User: The target is a GNAT family acetyltransferase from Clostridium: MNDLKWEPLSVNHAEELLALWGDSDVIRYTAIPAPCSLEQIRSRIDSLSAFDVFVIRMEGEAMGVVGCIRMDGPGERYGVFYQLKKIFWGKGFATRAVEQLLMKMKEKSSSAVFYADVVAGNIASEKILRHFHFHCISVEEDGFERDGIKRAVRKYKL

The starting design is a 66-residue minibinder: SRIREILERMLAALRRTGVNPKLEAAVERQLRRVDRGQEDAVRYQVAKYLLDYDFSDDGTPAIVPL

The two are predicted to dock like this:
Amino acid sequence: MNDLKWEPLSVNHAEELLALWGDSDVIRYTAIPAPCSLEQIRSRIDSLSAFDVFVIRMEGEAMGVVGCIRMDGPGERYGVFYQLKKIFWGKGFATRAVEQLLMKMKEKSSSAVFYADVVAGNIASEKILRHFHFHCISVEEDGFERDGIKRAVRKYKL
Amino acid sequence: SRIREILERMLAALRRTGVNPKLEAAVERQLRRVDRGQEDAVRYQVAKYLLDYDFSDDGTPAIVPL
């Protein structure tokens, strides 16, 4: 029954996010290099703080980040993303965070439409999206490449 | 604007390393869209770049080659 606390992302979170963005399993489906320095993390946070990105905390522990970014086009369109530290995987915490995000956004805009991109092979992320009834609307073949391996990017809509 | 500042920082980092000319060209295109007043159209893509790449200026390779 512990509540998730949402804190706007700020440079004060940099050290707490070493276990997030410095974890090769967490950044597998990104082009972020490992190892990741504290200075690289501070720089990323400084830029990301221009967007609606939040640190999710439970019982004093920063679990990861969640964001909801307004997209161009008609109506209220938002791209969502989430990344959790590996020690919090498989425990339903990402699902709880996405649920709260969707509820908050629908309270502010009942016509909100949500999008998310997932690299093929990121099964955990796709399961969360399917749980909330996101559906795949397109596939960008070879949309992602890391270490010479190309993967599709699946684009989801709710 | 803040989005312009972020894109300019990205471009500077990409030009300094020179390791990802495709991403460099893509960032230049987004900056031109901002110059044409299309800042809202690029916000999501800019955030995705920040989540997918590193643009720090600490001497470590900031961008993983494709």
């Amino acid at each position: 029954m512990n509540d998730l606390k949402w804190e706007p992302l700020s440079v004060n979170h940099a050290e707490e996010l070493l276990a997030l963005w410095g974890d090769s399993d967490v950044i597998r489906y990104t082009a972020i290099p490992a190892p990741c320095s504290l200075e690289q993390i501070r720089s990323r946070i400084d830029s990301l703080s221009a967007f609606d990105v939040f640190v999710i905390r439970m019982e004093g522990e920063a679990m990861g980040v969640v964001g909801c970014i307004r997209m161009d086009g008609p109506g209220e369109r938002y791209g969502v993303f989430y990344q959790l530290k590996k020690i919090f995987w498989g425990k339903g915490f990402a699902t709880r965070a996405v649920e709260q995000l969707l509820m908050k956004m629908k309270e502010k805009s009942s016509s909100a439409v949500f999008y998310a991109d997932v690299v093929a092979g990121n099964i955990a992320s796709e399961k969360i999206l399917r749980h909330f009834h996101f559906h795949c609307i397109s596939v960008e073949e070879d949309g992602f490449e890391r270490d010479g391996i190309k993967r599709a990017v699946r684009k989801y809509k709710l | 604007s803040r989005i312009r500042e972020i894109l300019e920082r990205m471009l500077a980092a990409l030009r300094r390393t020179g390791v990802n000319p495709k991403l460099e060209a893509a960032v230049e295109r987004q900056l031109r869209r901002v110059d044409r007043g299309q800042e809202d159209a690029v916000r999501y893509q800019v955030a995705k770049y920040l989540l997918d790449y590193d643009f720090s200026d600490d001497g470590t390779p900031a961008i993983v080659p494709l």

Where does it sit?

Model: Its third helix lies against a hydrophobic patch formed by the target's Leu48, Phe51, Ile69 and Phe81. Its first helix meets target Asp46, Ser47 and Phe51, and its tail passes target Ala31, Pro33, Gln40 and Arg44. All structures and outcomes here are computed predictions, not observations.

User: Binder Leu51 rests against target Leu48 and Phe81, and binder Tyr53 against target Ala31. Is L51R/Y53F predicted to be deleterious to binding?

Model: Yes, severely. No reliable pose emerges, so the starting design remains the parent, the best so far. Burying arginine's charge among hydrophobic side chains is a likely cause, though Y53F may contribute.

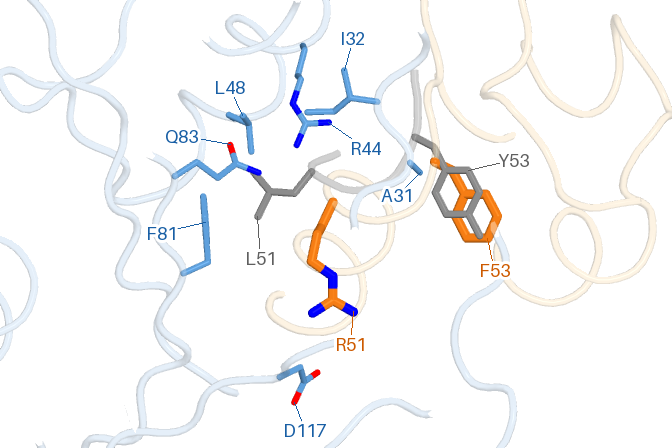
L51R/Y53F, with old side chains gray, new ones orange and target residues blue, including Ala31, Leu48 and Phe81. Only one of the repeated predictions is pictured each time, with dashes for its possible hydrogen bonds; a bond that most other predictions lack is treated as absent in the text.

User: In the binder's third helix, Arg43 touches target Phe51, and Tyr44 touches target Ile69, Met71 and Gly79. Would R43Y/Y44I be expected to raise or lower binding?

Model: Lower it greatly, by prediction, and the binder cannot be placed with confidence. Isoleucine may be too short to cover the surface under the tyrosine ring, but neither change is tested alone.

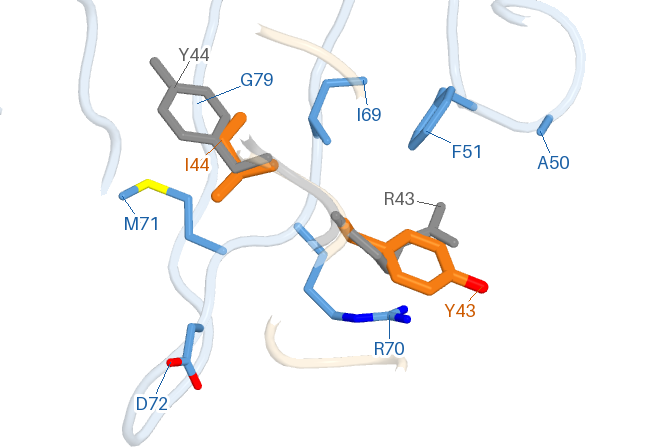
R43Y/Y44I near target Phe51, Ile69, Met71 and Gly79.

User: Binder Leu50 contacts target Ser47, Leu48 and Phe51, and its backbone hydrogen-bonds to target Arg44. Binder Asp58 grazes the target around Gln40. True or false: L50M/D58N would favor predicted binding.

Model: False; it is predicted to disfavor binding, and the pose becomes uncertain. Flexible methionine may fit less snugly than leucine, or the charge lost from the tail may matter.

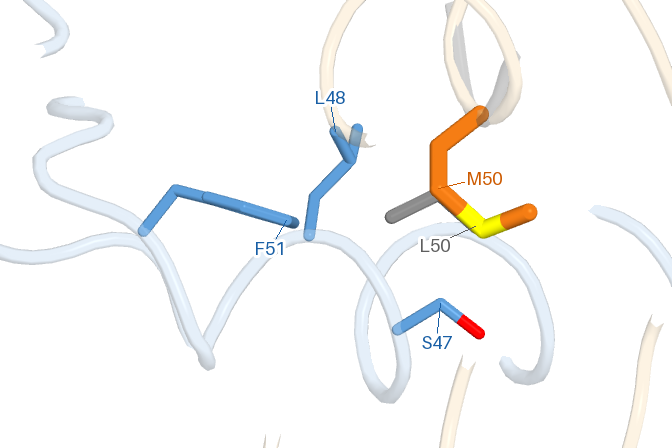
L50M beside target Ser47, Leu48 and Phe51.

User: Binder Tyr44 covers target Ile69, Met71 and Gly79, while binder Ala47 tucks against target Phe51 and Ile69. Does Y44L/A47D make the modelled binder stick better?

Model: No, predicted binding is far worse, with no dependable pose. Aspartate probably forces a charge into a tight hydrophobic space, and losing the aromatic ring may compound that.

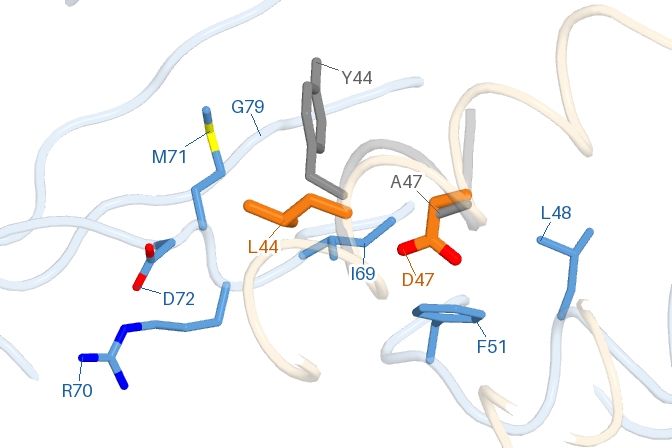
Y44L/A47D laid onto the parent's pose, near target Phe51, Ile69 and Met71.

User: Binder Asp52 pairs backbone to backbone with target Ala31 and Ile32, and binder Tyr53 leans on that alanine. What happens to predicted affinity with D52S/Y53F?

Model: Predicted affinity falls, and the placement is unreliable. The old contacts do not explain why, since serine can make the same backbone bonds and phenylalanine keeps the ring.

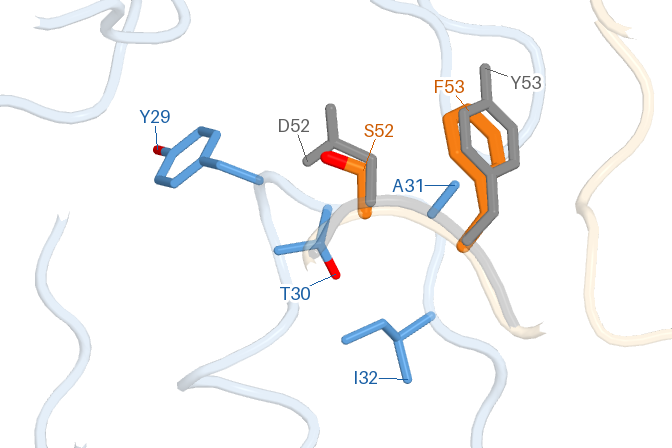
D52S/Y53F beside target Tyr29, Thr30, Ala31 and Ile32.

User: Arg9, in the binder's first helix, forms a salt bridge with target Asp46 and a hydrogen bond with target Ser47. Binder Leu51 touches target Leu48 and Phe81. True or false: R9K/L51M strengthens predicted binding.

Model: True, predicted binding improves, and this becomes the parent. Binder Lys9 trades arginine's contacts for a hydrogen bond to target Ser43. Binder Met51 keeps leucine's partners and adds target Trp21 and Gln83. Its longer, unbranched chain plausibly fills the pocket better, although the gain belongs to the pair.

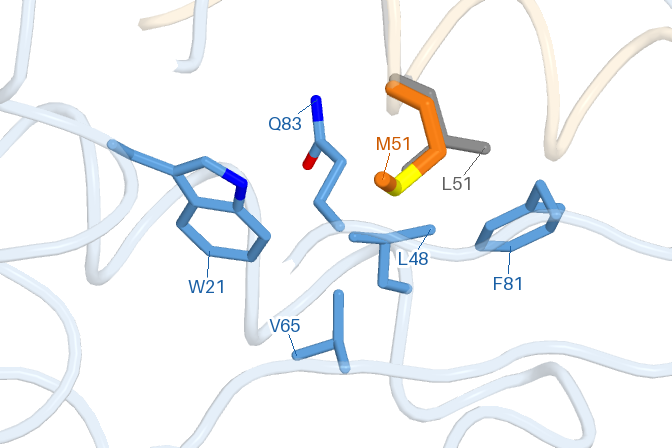
L51M among target Trp21, Leu48, Phe81 and Gln83.

User: Binder Lys9 now bonds to target Ser43, and Ser56 in the binder's tail touches target Gln40. Is K9N/S56T predicted to be deleterious?

Model: Yes, computed binding weakens. Binder Thr56 still meets target Gln40, but binder Asn9 has no lasting contact. Asparagine is probably too short to span the gap.

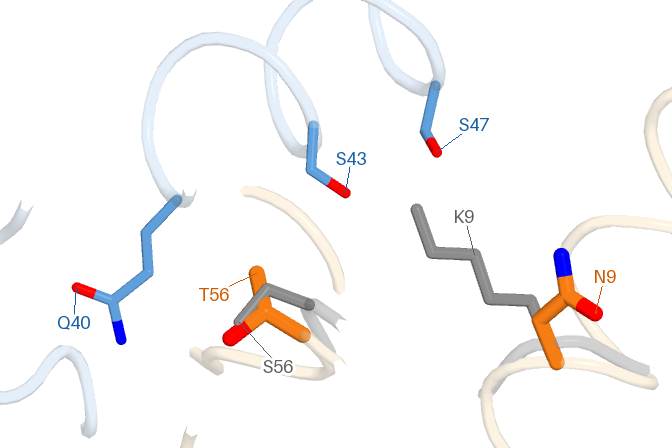
K9N/S56T near target Gln40, Ser43 and Ser47.

User: Asp40, in the binder's third helix, brushes target Met71 and Asp72. Binder Met51 reaches target Trp21, Leu48, Phe81 and Gln83. Should D40E/M51V raise or lower predicted binding?

Model: It is expected to lower it. Binder Glu40 finds no steady partner. Binder Val51 gains a backbone hydrogen bond to target Arg44 but loses target Trp21 and Gln83, suggesting that valine underfills the pocket.

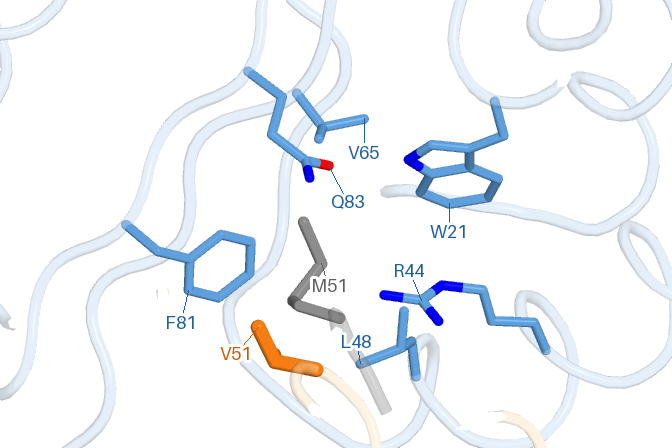
M51V with target Trp21, Arg44, Leu48, Phe81 and Gln83.

User: With binder Met51 in that pocket and binder Ser56 against target Gln40, true or false: M51Y/S56Q would favor predicted binding.

Model: False; it strongly disfavors modelled binding. Binder Gln56 still touches target Gln40, but binder Tyr51 retains only target Phe81, and binder Asp52 loses its backbone bond to target Ile32. The rigid ring may fit poorly and displace its neighbors.

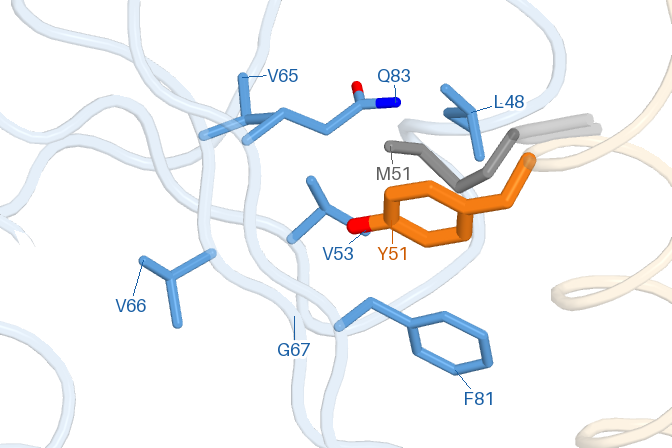
M51Y near target Leu48, Val65, Phe81 and Gln83.

User: Binder Val46 touches target Phe51. Asp54, in the binder's tail, contacts target Pro33, hydrogen-bonds to target Gln40 and forms a salt bridge with target Arg44. Does V46I/D54S improve the predicted grip?

Model: No, predicted binding is much worse. Binder Ile46 keeps valine's contact. Binder Ser54 touches target Gln40 and hydrogen-bonds to target Arg44, but a neutral hydroxyl is probably a poor substitute for the negative charge.

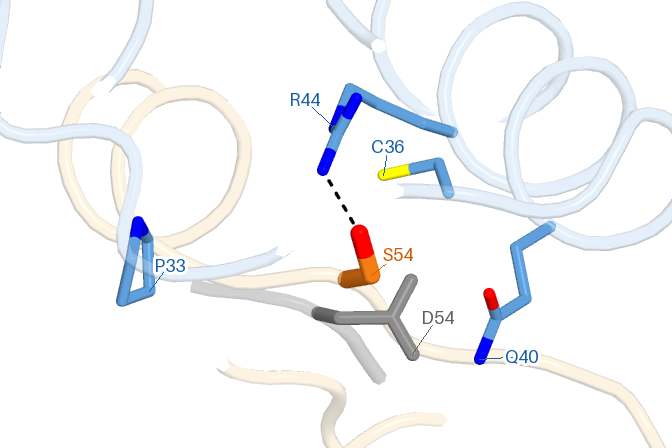
D54S beside target Pro33, Cys36, Gln40 and Arg44.

User: Binder Ala41 sits against target Asp72, and binder Asp54 pairs with target Arg44. What happens to computed affinity with A41R/D54S?

Model: Computed affinity falls sharply. Binder Arg41 only skims target Asp72 despite their opposite charges. Binder Ser54 lies against target Ile32 and Pro33, and other tail contacts disappear. Two rounds now implicate the lost salt bridge, though neither isolates it.

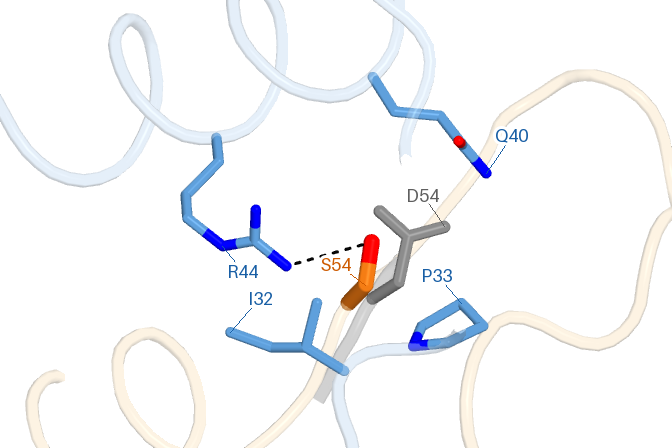
D54S with target Ile32, Pro33, Gln40 and Arg44.

User: A41L/D54F replaces the same binder residues, facing target Asp72 and Arg44, with large hydrophobic ones. True or false: it strengthens predicted binding.

Model: False; predicted binding gets far weaker. Binder Leu41 makes only glancing contact, while binder Phe54 spreads across target Ile32, Pro33, Cys36, Gln40 and Arg44. That packing, even with new backbone hydrogen bonds elsewhere, apparently cannot replace the salt bridge. Bulk at binder position 41 may also hurt.

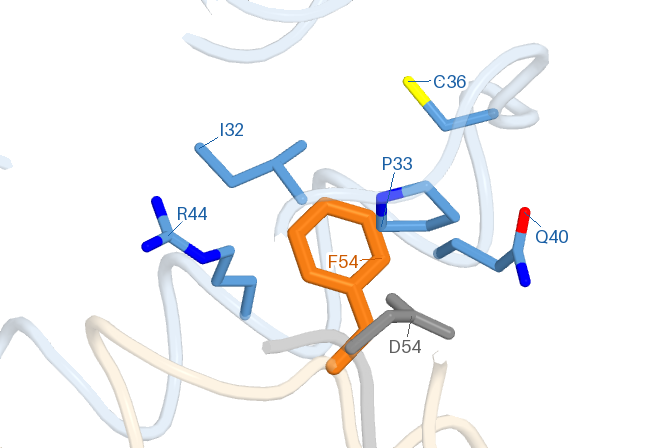
D54F among target Ile32, Pro33, Cys36, Gln40 and Arg44.

User: Binder Asp40 lightly touches target Met71 and Asp72, and binder Val64 rests on target Pro33. Is D40G/V64D predicted to be deleterious?

Model: No, it is predicted to be advantageous, and both changes enter the parent. The backbones of binder Gly40 and Ala41 now hydrogen-bond to target Asp72, and binder Tyr44 bonds to the backbone of target Val80. Binder Asp64 only grazes target Ala34 and Asp147, and binder Lys48 loses its salt bridge to target Asp117. Removing an acidic side chain beside target Asp72 may let the helix settle closer, though V64D could contribute.

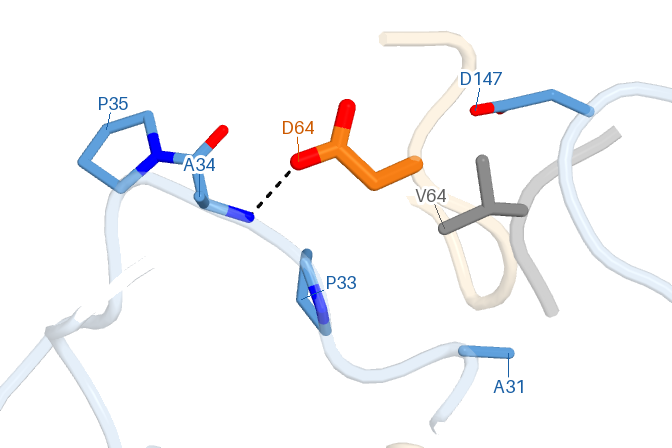
V64D near target Pro33, Ala34 and Asp147.

User: Binder Lys9 hydrogen-bonds to target Ser43, and the backbone of binder Ala41 to target Asp72. Would K9L/A41N be expected to raise or lower binding?

Model: Lower it substantially, the prediction says. Binder Leu9 has no stable contact, binder Asn41 just brushes target Met71, and binder Glu39 comes near the like-charged target Asp72. Leucine cannot make lysine's hydrogen bond, and asparagine may disturb the helix's close approach.

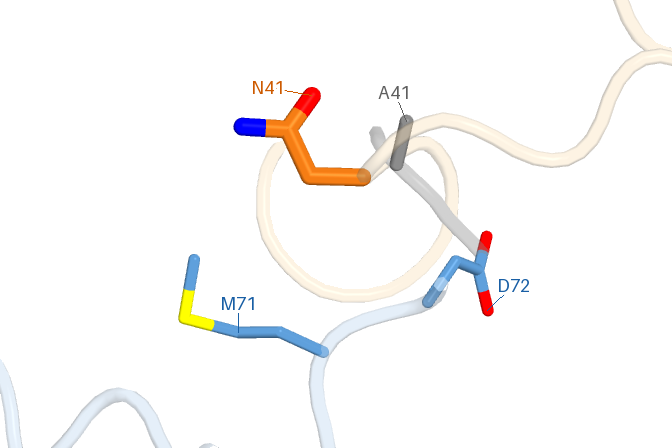
A41N beside target Met71 and Asp72.

User: Ala62 and Leu66, in the binder's tail, have no persistent target contact. True or false: A62P/L66N would favor predicted binding.

Model: True; modelled binding improves, making this the parent. Neither new residue holds on to the target, so contacts do not explain the gain. Proline might stiffen the tail, and asparagine might suit an exposed end.

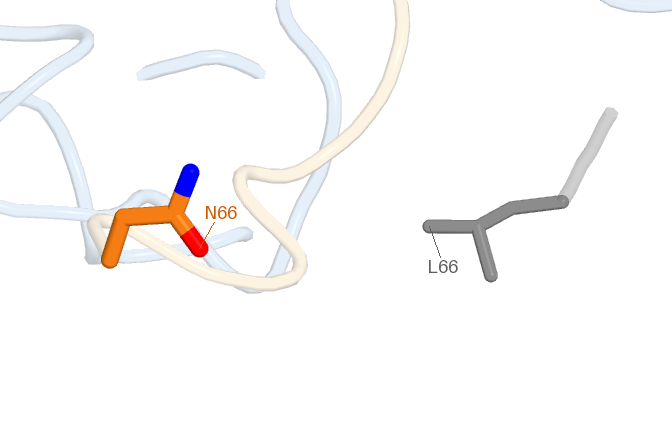
L66N, with the parent laid onto the variant's pose and no target residue near enough to draw.

User: In this parent, binder Met51 touches target Leu48, Phe81 and Gln83, while binder Pro62 has no steady partner. Does M51L/P62A make the modelled binder stick better?

Model: No, predicted binding is far worse. Binder Leu51 misses target Gln83, binder Tyr44 loses its packing against target Val80, and binder Ala47 and Lys48 lose target Phe81. This supports a role for methionine's reach, though the proline is removed too.

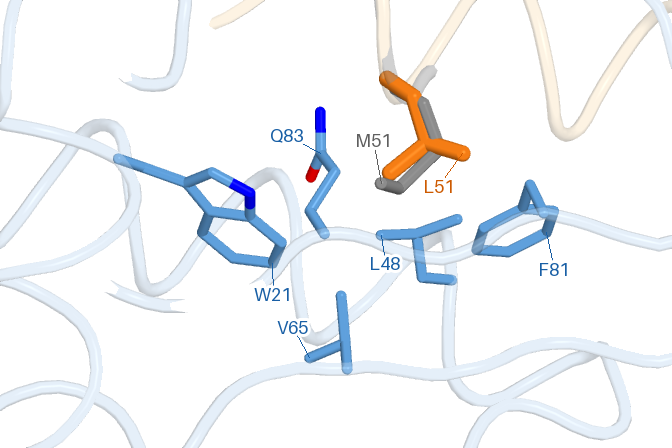
M51L among target Trp21, Leu48, Phe81 and Gln83.

User: Binder Gly40 shares a backbone hydrogen bond with target Asp72, and binder Leu50 nestles against target Ser47, Leu48 and Phe51. What happens to predicted affinity with G40I/L50F?

Model: Predicted affinity drops steeply, leaving no trustworthy pose. Both changes add bulk where the proteins are already close, so crowding at either is plausible.

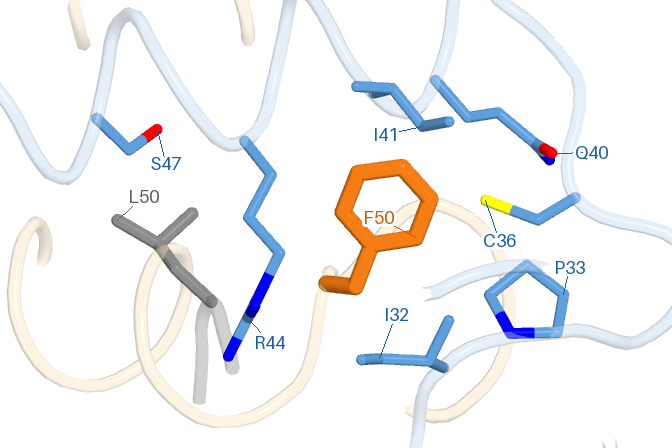
L50F with target Ile32, Pro33, Gln40, Arg44 and Ser47.

User: Binder Gly40 bonds to the backbone of target Asp72, and binder Asp52 to that of target Ala31 and Ile32. True or false: G40N/D52Y strengthens predicted binding.

Model: False; predicted binding gets much weaker. Binder Asn40 touches target Asp72 without the backbone bond. Binder Tyr52 leans on target Thr30 and keeps the bond to target Ala31 but not Ile32. The salt bridge from binder Lys48 to target Asp117 returns, yet binder Tyr44 and Ala47 lose packing. The larger side chains probably unseat the helix at its ends.

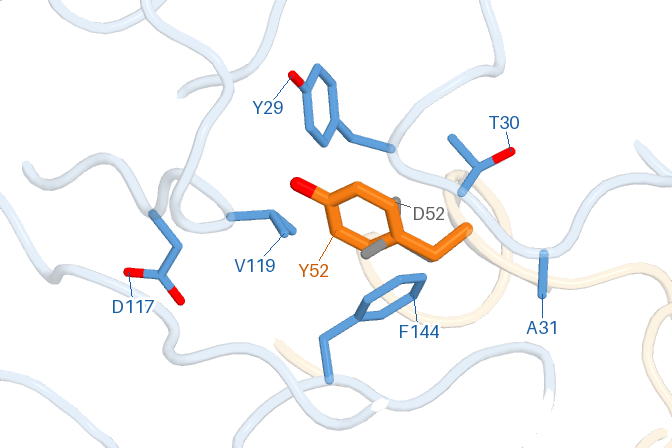
D52Y near target Tyr29, Thr30, Ala31 and Phe144.

User: Which design is best overall?

Model: The parent from round 15, carrying R9K/D40G/L51M/A62P/V64D/L66N, has a confidently modelled interface and is predicted to bind far better than the start: SRIREILEKMLAALRRTGVNPKLEAAVERQLRRVDRGQEGAVRYQVAKYLMDYDFSDDGTPPIDPN

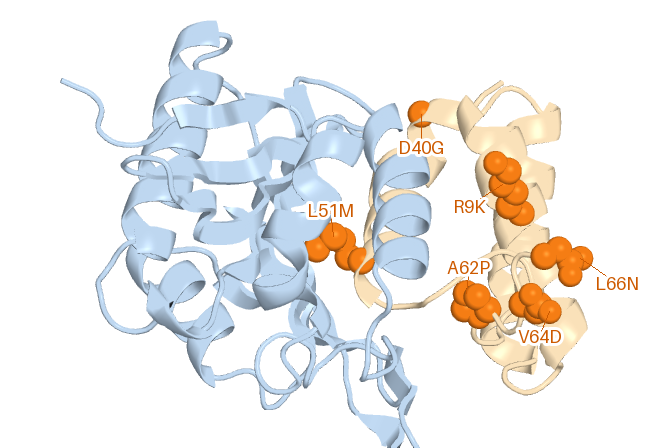
The whole final complex, with the target pale blue, the binder pale orange and side chains that differ from the start as orange spheres.

User: What does this target want from a binder?

Model: The predictions favor a helix seated closely on the target's Leu48, Phe51, Ile69 and Phe81, held at both ends by backbone hydrogen bonds. Because the changes come in pairs, each preference is an inference.

On the binder, they favor small residues at Gly40 and Ala41, an aromatic ring at Tyr44, a small nonpolar Ala47, leucine at 50 and a long, flexible methionine at 51. Binder Asp52 is best kept beside the target's Ala31 and Ile32, and binder Asp54 supplies a negative charge for target Arg44. Binder position 9 suits a long hydrogen-bond donor such as lysine. The tail's Pro62 and Asn66 are favored together, for unclear reasons.

The predictions argue against charge at binder positions 47 and 51, bulk at 40 and 41, and losing the ring at 44 or the acid at 54. They also caution against judging by added contacts alone, since extra packing or a restored salt bridge can accompany much weaker predicted binding.